# Mutating a minibinder against N-(5'-phosphoribosyl)anthranilate isomerase

The binder covers two helical stretches and adjoining loops on the surface of a bacterial N-(5'-phosphoribosyl)anthranilate isomerase. The patch is rich in alanine, whose small side chain leaves the backbone relatively exposed. All structures and binding outcomes described here come from computation, not from experiment.

Target sequence: MRTRIKICGLTREADVDAAVEAGVDAVGFVFYAKSPRAVSVAHAAALARRLPPFVTPVGLFVNAAPHELAAACAAIPTLMLQFHGDETPAQCDAVGRPYLRAARMTPGFDLLNFAQQFSSAQALLLDAYVEGYGGGGKVFDWSLVPSGVTPPLVLSGGLSAANVTDGVLKVRPWAVDVSSGVESAKGIKDADAVRRFCEAVREADARVAASEI

Starting binder (94 residues): GFKNFKDVFKYLIKKNPEFREALKKGDFRESLEKLEEFVKKSDDEILKYFYEFYKSMVEEVEKIEDPKERLKKVRELIRIYFGEEGLRLFEELR

In silico complex, binder last:
């Protein structure tokens, strides 16, 4: 199985181009104004127009009003939604669009029950717990991921080229998601870091394939 | 229960004559009032969230003075939230 790769928090044309050149499967745009990575809907739409076929634009929202969701969807018709706040299943289902649901992983978190609550999600995005809404830069204890979670999993939170091979080997996620771990500054991606991150994911896939023989 | 906003909108158009007639007249404030009456009789979470969305939408479109621009905005929101089926149902009211 090939692990998919999402680069989140893109703000610049050159960084979108670098992600595409590295062979990523998805790019993320942050529509949460308090984030240092926030972009306007108009700017995200311009960046999304640079994407080739089969690279998915993903919009990250934190407790957004319905009209904000509508504006982003109108501007980027192919946008997949990512709900990263305190949204209920009803709020996530409201637009009727495909979405990722972020889960903040702590030792007591009941991921199986969460998966049942958000059964309409395309995937669950597993993020480290930090005060606030992500971006803390550290990994959670990957042994917290139980077997038998039905939706595809996106491993996130504190990933970098230094740790993602191990994360893929331990979790076997559908995809991985990275933001700060491939940056030279907040909201500024480092093209070499992006490339090395993708290489580390592909190294993990090669090891999984070899062990299955 | 309702699965999403599309389900609520479809139900209101088909099963709530007062909401339907208010919407047909383009009286979005009246349609909101009829929706509120219906919501008060229910504990459905999606219906309650739909009410908050619909109220916000009515308040925003009321700020648009030009009736043609207002209708254009309403159609855009209907297509996004209720899909092509929702837009078709709305257009058939005219």
């Amino acid at each position: 199985m090939r692990t998919r790769i999402k680069i989140c928090g893109l703000t610049r044309e050159a960084d979108v181009d670098a992600a595409v050149e590295a062979g990523v499967d998805a790019v993320g745009f942050v529509f949460y104004a308090k984030s240092p990575r926030a972009v306007s809907v108009a700017h995200a739409a311009a960046l999304a127009r640079r994407l080739p076929p089969f690279v998915t634009p993903v919009g990250l929202f934190v407790n957004a009003a319905p009209h904000e969701l509508a504006a982003a969807c109108a501007a980027i018709p192919t946008l997949m939604l990512q709900f990263h706040g305190d949204e209920t299943p009803a709020q996530c289902d409201a637009v009727g669009r495909p979405y990722l649901r972020a889960a903040r992983m702590t030792p007591g978190f009941d991921l199986l029950n969460f998966a049942q609550q958000f059964s309409s999600a395309q995937a669950l995005l597993l993020d480290a717990y930090v005060e606030g809404y992500g971006g803390g830069g550290k990994v959670f204890d990957w042994s917290l991921v139980p077997s038998g979670v039905t939706p595809p999993l996106v491993l996130s939170g504190g990933l970098s080229a230094a740790n993602v091979t191990d994360g893929v080997l331990k979790v076997r996620p559908w995809a991985v998601d990275v933001s700060s771990g491939v940056e030279s500054a907040k909201g500024i991606k480092d093209a070499d870091a992006v490339r090395r991150f993708c290489e580390a994911v592909r190294e993990a896939d090669a090891r999984v394939a070899a062990s299955e023989i | 229960g309702f699965k999403n906003f599309k389900d609520v909108f479809k139900y209101l158009i088909k099963k709530n004559p007062e909401f339907r007639e208010a919407l047909k007249k383009g009286d979005f404030r009246e349609s909101l009032e009829k929706l509120e009456e219906f919501v008060k009789k229910s504990d459905d979470e999606i219906l309650k969230y739909f009410y908050e969305f619909y109220k916000s939408m009515v308040e925003e479109v009321e700020k648009i003075e030009d009736p043609k621009e207002r209708l254009k905005k309403v159609r855009e929101l209907i297509r996004i939230y209720f899909g092509e089926e929702g837009l078709r149902l709305f257009e058939e009211l005219r």

Each variant is built on and compared with the reference, the best design so far. Mutations always refer to the binder.

## 1. N4Q/E45N/I46V/Y81W

Binder Asn4 grazes target Asp93 and Ala94, while Glu45 and Ile46 rest on target Ala90. Binder Tyr81 hydrogen-bonds to the backbone of target Pro66 and Ala70 and packs against both and Val95. Predicted affinity is essentially unchanged, and the reference stands.

The binder shifts, and its Trp81 lies against target Leu69, Ala70, Cys73, Val95 and Arg97. This broader nonpolar contact may offset the loss of the tyrosine's hydrogen bonds and of the packing on Ala90.

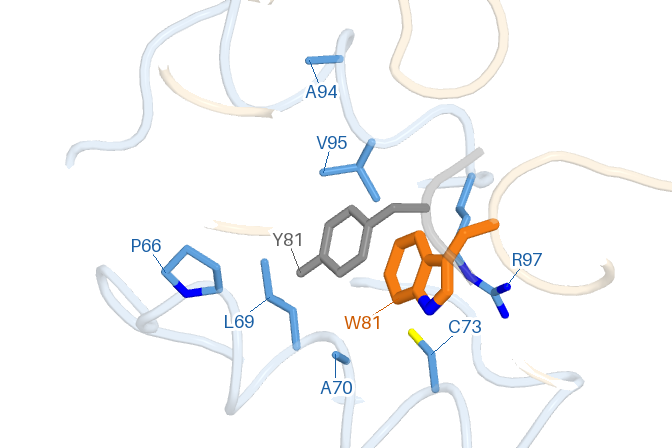
Y81W beside target Leu69, Ala70, Cys73 and Val95, with the old side chain gray, the new one orange and target residues blue. Throughout, dashed lines are the polar contacts of just the one model drawn; the description keeps to bonds found in a majority of the models.

## 2. K3R/F5L/Y49W

Binder Lys3 brushes target Asp93, Phe5 packs against target Ala94, and Tyr49 touches target Pro66, Gln91 and Ala94. The variant is predicted to bind more weakly and is dropped. It has no reliable placement on the target, so contacts cannot explain why.

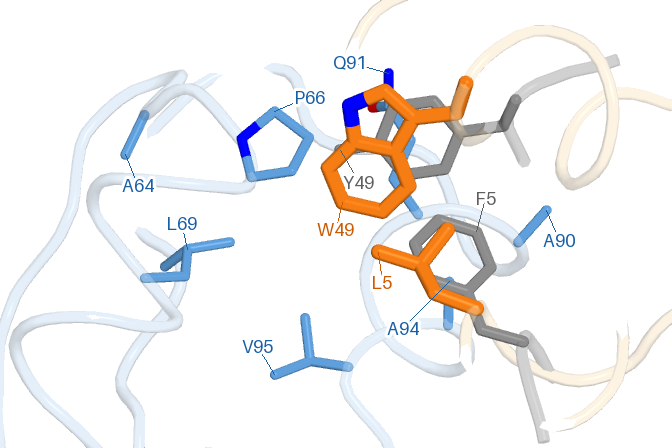
Y49W and F5L with target Pro66, Leu69, Gln91, Ala94 and Val95.

## 3. F5Y/E76Q/I80V

On the target, Ala94 supports binder Phe5, Ala74 lightly meets binder Glu76, and Ala70 and Ala74 support binder Ile80. Predicted affinity decreases, so the reference is retained. The binding mode is uncertain, though an added hydroxyl and a shortened aliphatic side chain might both suit these alanines poorly.

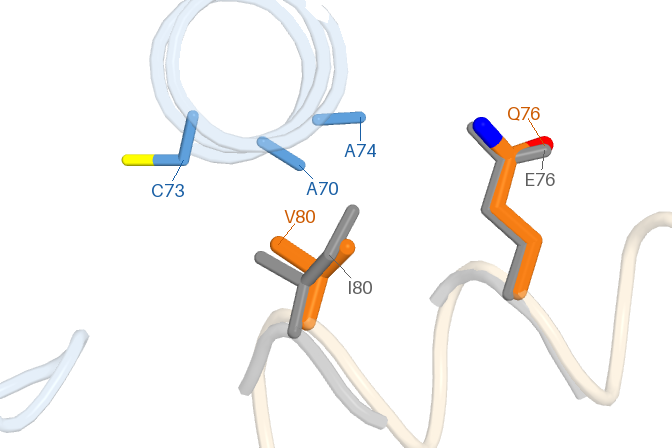
I80V and E76Q near target Ala70, Cys73 and Ala74, with the variant laid onto the reference pose.

## 4. F53L/E76D/L77F

Binder Phe53 packs against target Pro66, while Glu76 and Leu77 skim target Ala74 and Ala70, respectively. The combination is predicted to weaken binding and is discarded. No dependable pose emerges; losing an aromatic face against the proline ring is one possible cause.

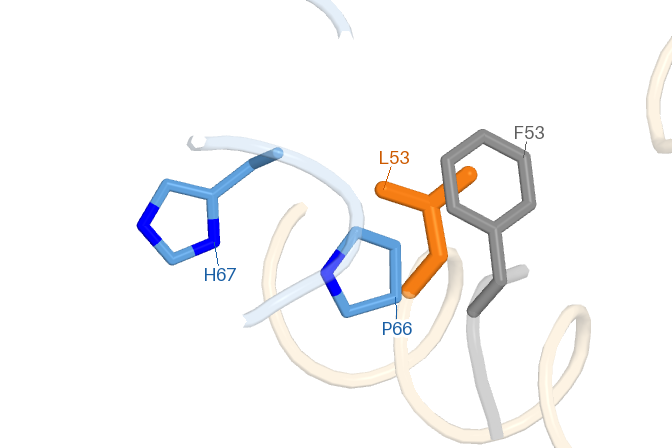
F53L beside target Pro66 and His67.

## 5. F5L/Y49W/S56V

Binder Phe5 rests on target Ala94, Tyr49 on target Pro66, Gln91 and Ala94, and Ser56 just reaches target His67. This variant is predicted to bind much more tightly and becomes the reference.

In a shifted pose, binder Trp49 spans target Pro66, Leu69, Gln91 and Val95, and binder Val56 packs against target His67 and Ala70. Binder Leu5 forms a backbone-to-backbone hydrogen bond with target Ala94, and binder Glu45 gains a hydrogen bond to target Gln91. Binder Ile80 leaves target Ala70 and Ala74.

The larger indole and nonpolar valine plausibly bury more hydrophobic surface. Yet F5L/Y49W also occurs in variant 2, so either S56V helps or K3R hinders, or both.

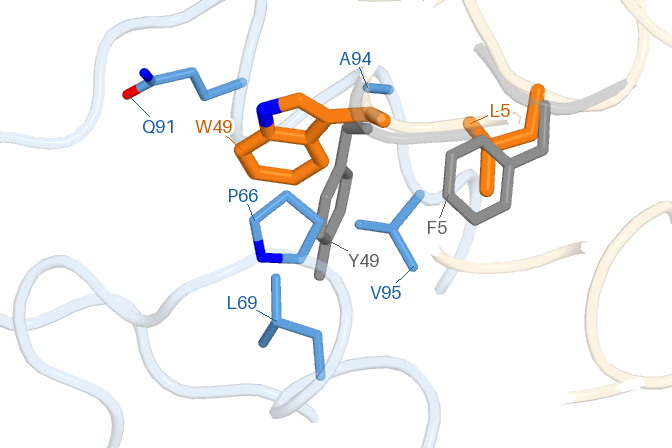
Y49W and F5L against target Pro66, Leu69, Gln91, Ala94 and Val95, with the old binder laid onto the new pose.

## 6. S42T/W49Y/M57F

Binder Ser42 and Met57 make no steady target contact, whereas Trp49 covers target Pro66, Leu69, Gln91 and Val95. Predicted affinity decreases sharply, and the reference stays.

Binder Tyr49 packs only against target Pro66 and Ala94, and the other mutated positions remain off the interface. The smaller ring is the likeliest cause, although effects on the binder's fold cannot be excluded.

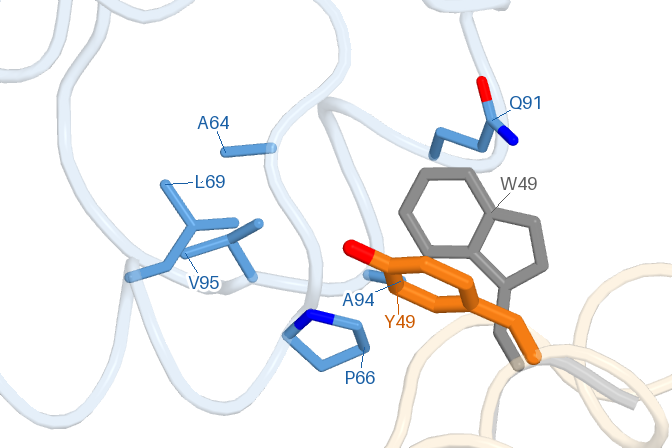
W49Y near target Pro66, Leu69, Ala94 and Val95, with the old binder laid onto the new pose.

## 7. W49V/F53Y/Y81F

Binder Trp49 and Phe53 share target Pro66, Leu69 and Val95, also touching Gln91 and Ala70, respectively. Binder Tyr81 hydrogen-bonds to the backbone of target Ala70 and packs against it and Ala74. These mutations are predicted to be very harmful and are not kept.

The binder moves, leaving its Val49 on target Ala90, Gln91 and Ala94, its Tyr53 on Pro66 alone and its Phe81 on Ala70. Its Glu45 loses the hydrogen bond to target Gln91. Withdrawing from target Leu69 and Val95 probably costs hydrophobic burial.

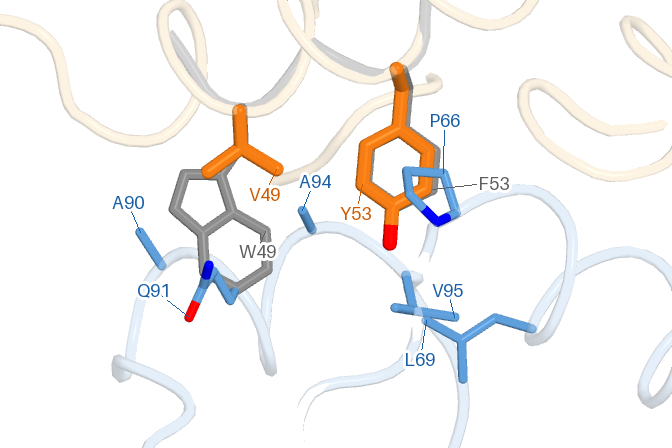
W49V and F53Y near target Pro66, Leu69, Gln91 and Val95, with the old binder laid onto the new pose.

## 8. N4T/E52L/F53L/Y81H

Binder Asn4 touches target Ala94, and Glu52 touches target Pro66. Binder Phe53 covers target Pro66, Leu69, Ala70 and Val95, while Tyr81 engages target Ala70 and Ala74. The variant is predicted to bind far worse and is set aside. Its placement is unresolved, but F53L again accompanies a loss, hinting that leucine cannot replace the ring.

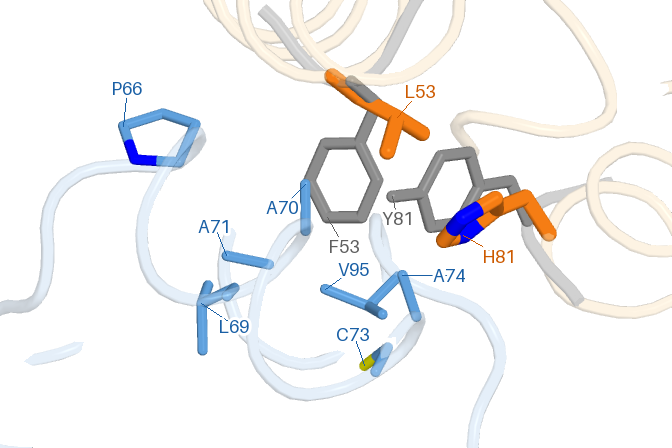
F53L and Y81H near target Pro66, Leu69, Ala70 and Ala74, with the variant laid onto the reference pose.

## 9. L5M/E45W/F53H/I80M

Binder Leu5 and Glu45 hydrogen-bond to target Ala94 and Gln91, respectively. Binder Phe53 sits on the target's patch around Leu69, and Ile80 on target Cys73 and Pro77. Together the mutations are predicted to weaken binding greatly, leaving the reference in place. Without a trustworthy pose, the polar histidine and the removed carboxylate are only suspects.

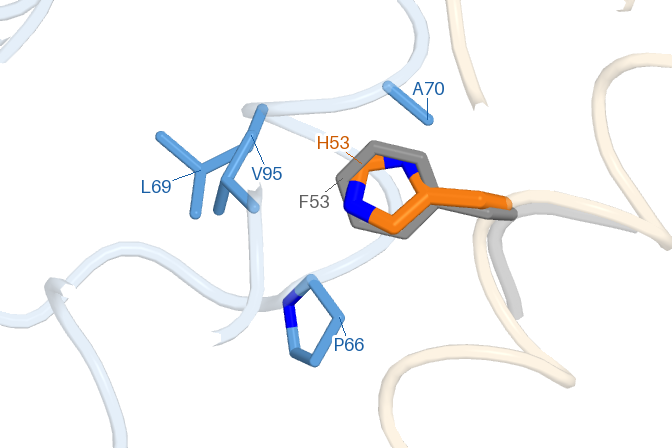
F53H near target Pro66, Leu69, Ala70 and Val95, with the variant laid onto the reference pose.

## 10. L5I/I46N/Y81V

Binder Leu5 and Ile46 meet target Ala94, by backbone hydrogen bond and packing respectively, and Tyr81 engages target Ala70 and Ala74. A large decrease in predicted affinity rules the variant out. It docks in no convincing way; asparagine may be too polar a partner for the alanine's methyl group.

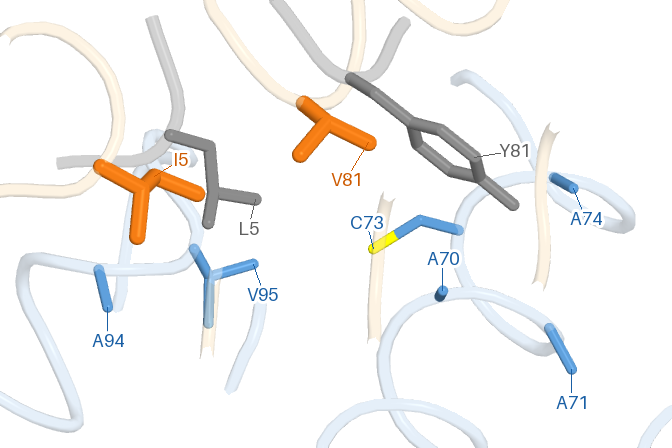
Y81V and L5I with target Ala70, Cys73, Ala74 and Ala94.

## 11. I46W/E52Y/L77A

Binder Ile46, Glu52 and Leu77 pack against target Ala94, Pro66 and Ala74, respectively. The variant is predicted to bind much more weakly and is abandoned. Its pose is too uncertain to interpret, though the bulky rings could crowd the interface while alanine leaves a gap.

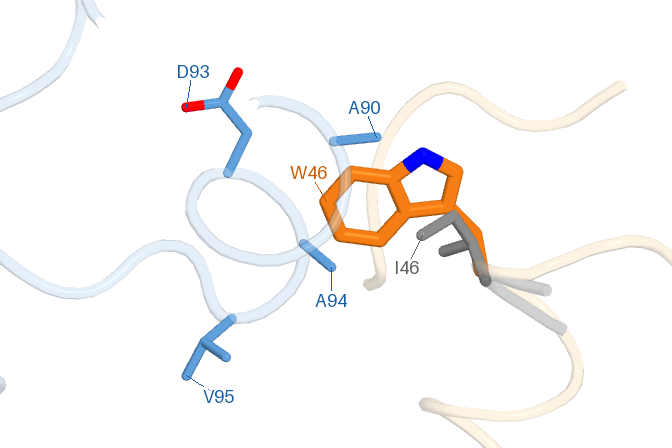
I46W near target Ala90, Asp93 and Ala94, with the variant laid onto the reference pose.

## 12. K3R/E45D/L77K

Binder Lys3 grazes target Asp93 and Ala94, Glu45 hydrogen-bonds to target Gln91, and Leu77 rests on target Ala74. Predicted affinity decreases steeply, and the reference holds. No credible complex is obtained. Aspartate may be too short to reach Gln91, and lysine puts a charge at a nonpolar contact.

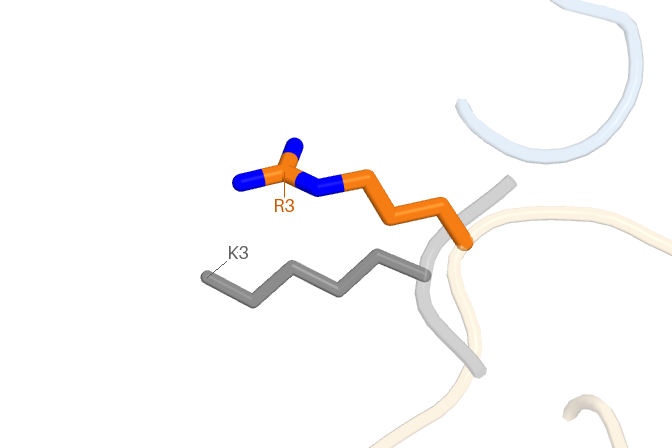
K3R, with no target residue close enough to be drawn.

## 13. K6R/E62M/V74A/Y81L

Binder Lys6, Glu62 and Val74 have no steady target contact. Binder Tyr81 hydrogen-bonds to the backbone of target Ala70 and packs against it and Ala74. The set is predicted to strengthen binding substantially and is carried forward as the reference.

Binder Arg6 now hydrogen-bonds to the backbone of target Gly96, and binder Leu81 packs against target Cys73. Binder Ile80 leaves that cysteine and gains a backbone hydrogen bond to target Arg97, while binder Glu52 reaches target His67. The binder's Met62 and Ala74 remain off the interface.

Arginine's guanidinium suits exposed carbonyls, and leucine suits a nonpolar cysteine, but no mutation can be credited alone. The tyrosine's hydrogen bond appears dispensable.

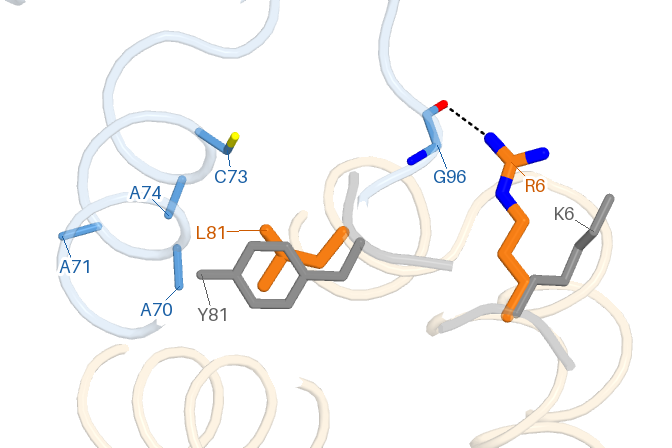
Y81L and K6R with target Ala70, Cys73, Ala74 and Gly96.

## 14. N4D/I46V/L77E

Binder Asn4 and Ile46 pack against target Ala94, and Leu77 against target Ala74. The variant is predicted to bind far worse and is not adopted. Its orientation is undetermined. Since variant 1 tolerates I46V, albeit in another background, the new carboxylates beside alanines are likelier causes.

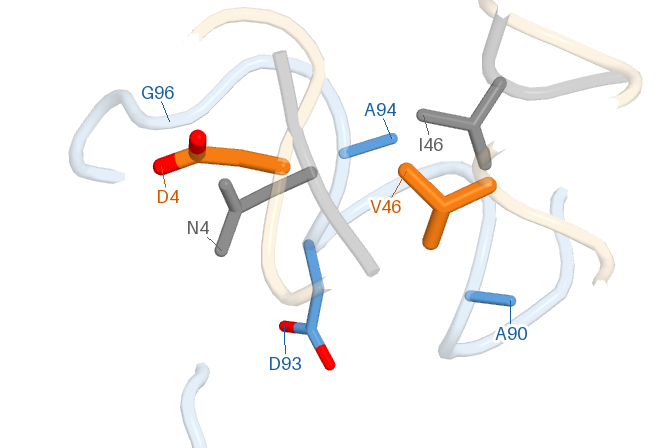
N4D and I46V near target Ala90, Asp93, Ala94 and Gly96.

## 15. R6F/E45L/E52N

Binder Arg6 hydrogen-bonds to the backbone of target Gly96, Glu45 hydrogen-bonds to target Gln91, and Glu52 lies against target Pro66 and His67. The changes are predicted to be severely harmful, so the reference is unchanged. No pose is well supported, but neither phenylalanine nor leucine can make the former side-chain hydrogen bonds.

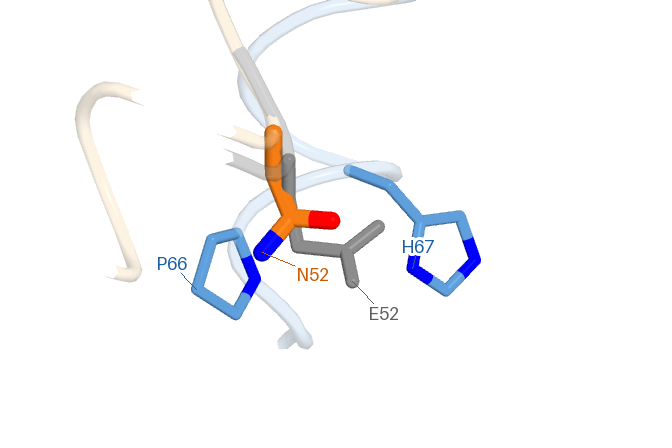
E52N beside target Pro66 and His67.

## The final design and what the target favors

The best design is variant 13, carrying F5L/K6R/Y49W/S56V/E62M/V74A/Y81L. It has a confidently modelled interface and is predicted to bind much more tightly than the starting binder.

Final binder: GFKNLRDVFKYLIKKNPEFREALKKGDFRESLEKLEEFVKKSDDEILKWFYEFYKVMVEEVMKIEDPKERLKKARELIRILFGEEGLRLFEELR

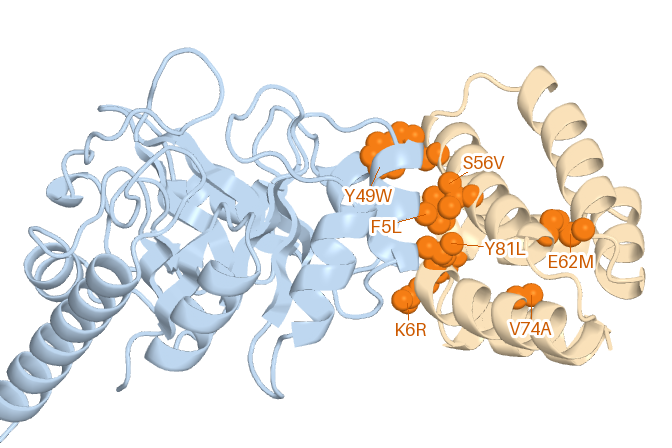
The final complex, with the target pale blue, the binder pale orange and side chains that differ from the start as orange spheres.

The predictions favor a hydrophobic center, with binder Trp49 and Phe53 over target Pro66, Leu69 and Val95, and binder Val56 on target His67 and Ala70. Aliphatic side chains flank it: binder Ile46 on target Ala94, and binder Leu77, Ile80 and Leu81 on target Ala74, Pro77 and Cys73, respectively. At the rim, they favor hydrogen bonds from binder Glu45 to target Gln91, and from binder Arg6 and the Leu5 backbone to the backbone of target Gly96 and Ala94, respectively.

Because mutations come in groups, each preference is an inference. With that caveat, the predictions argue against shrinking binder Trp49, making Phe53 smaller or more polar, placing charge at binder position 77, or removing the hydrogen-bonding side chains at positions 6 and 45.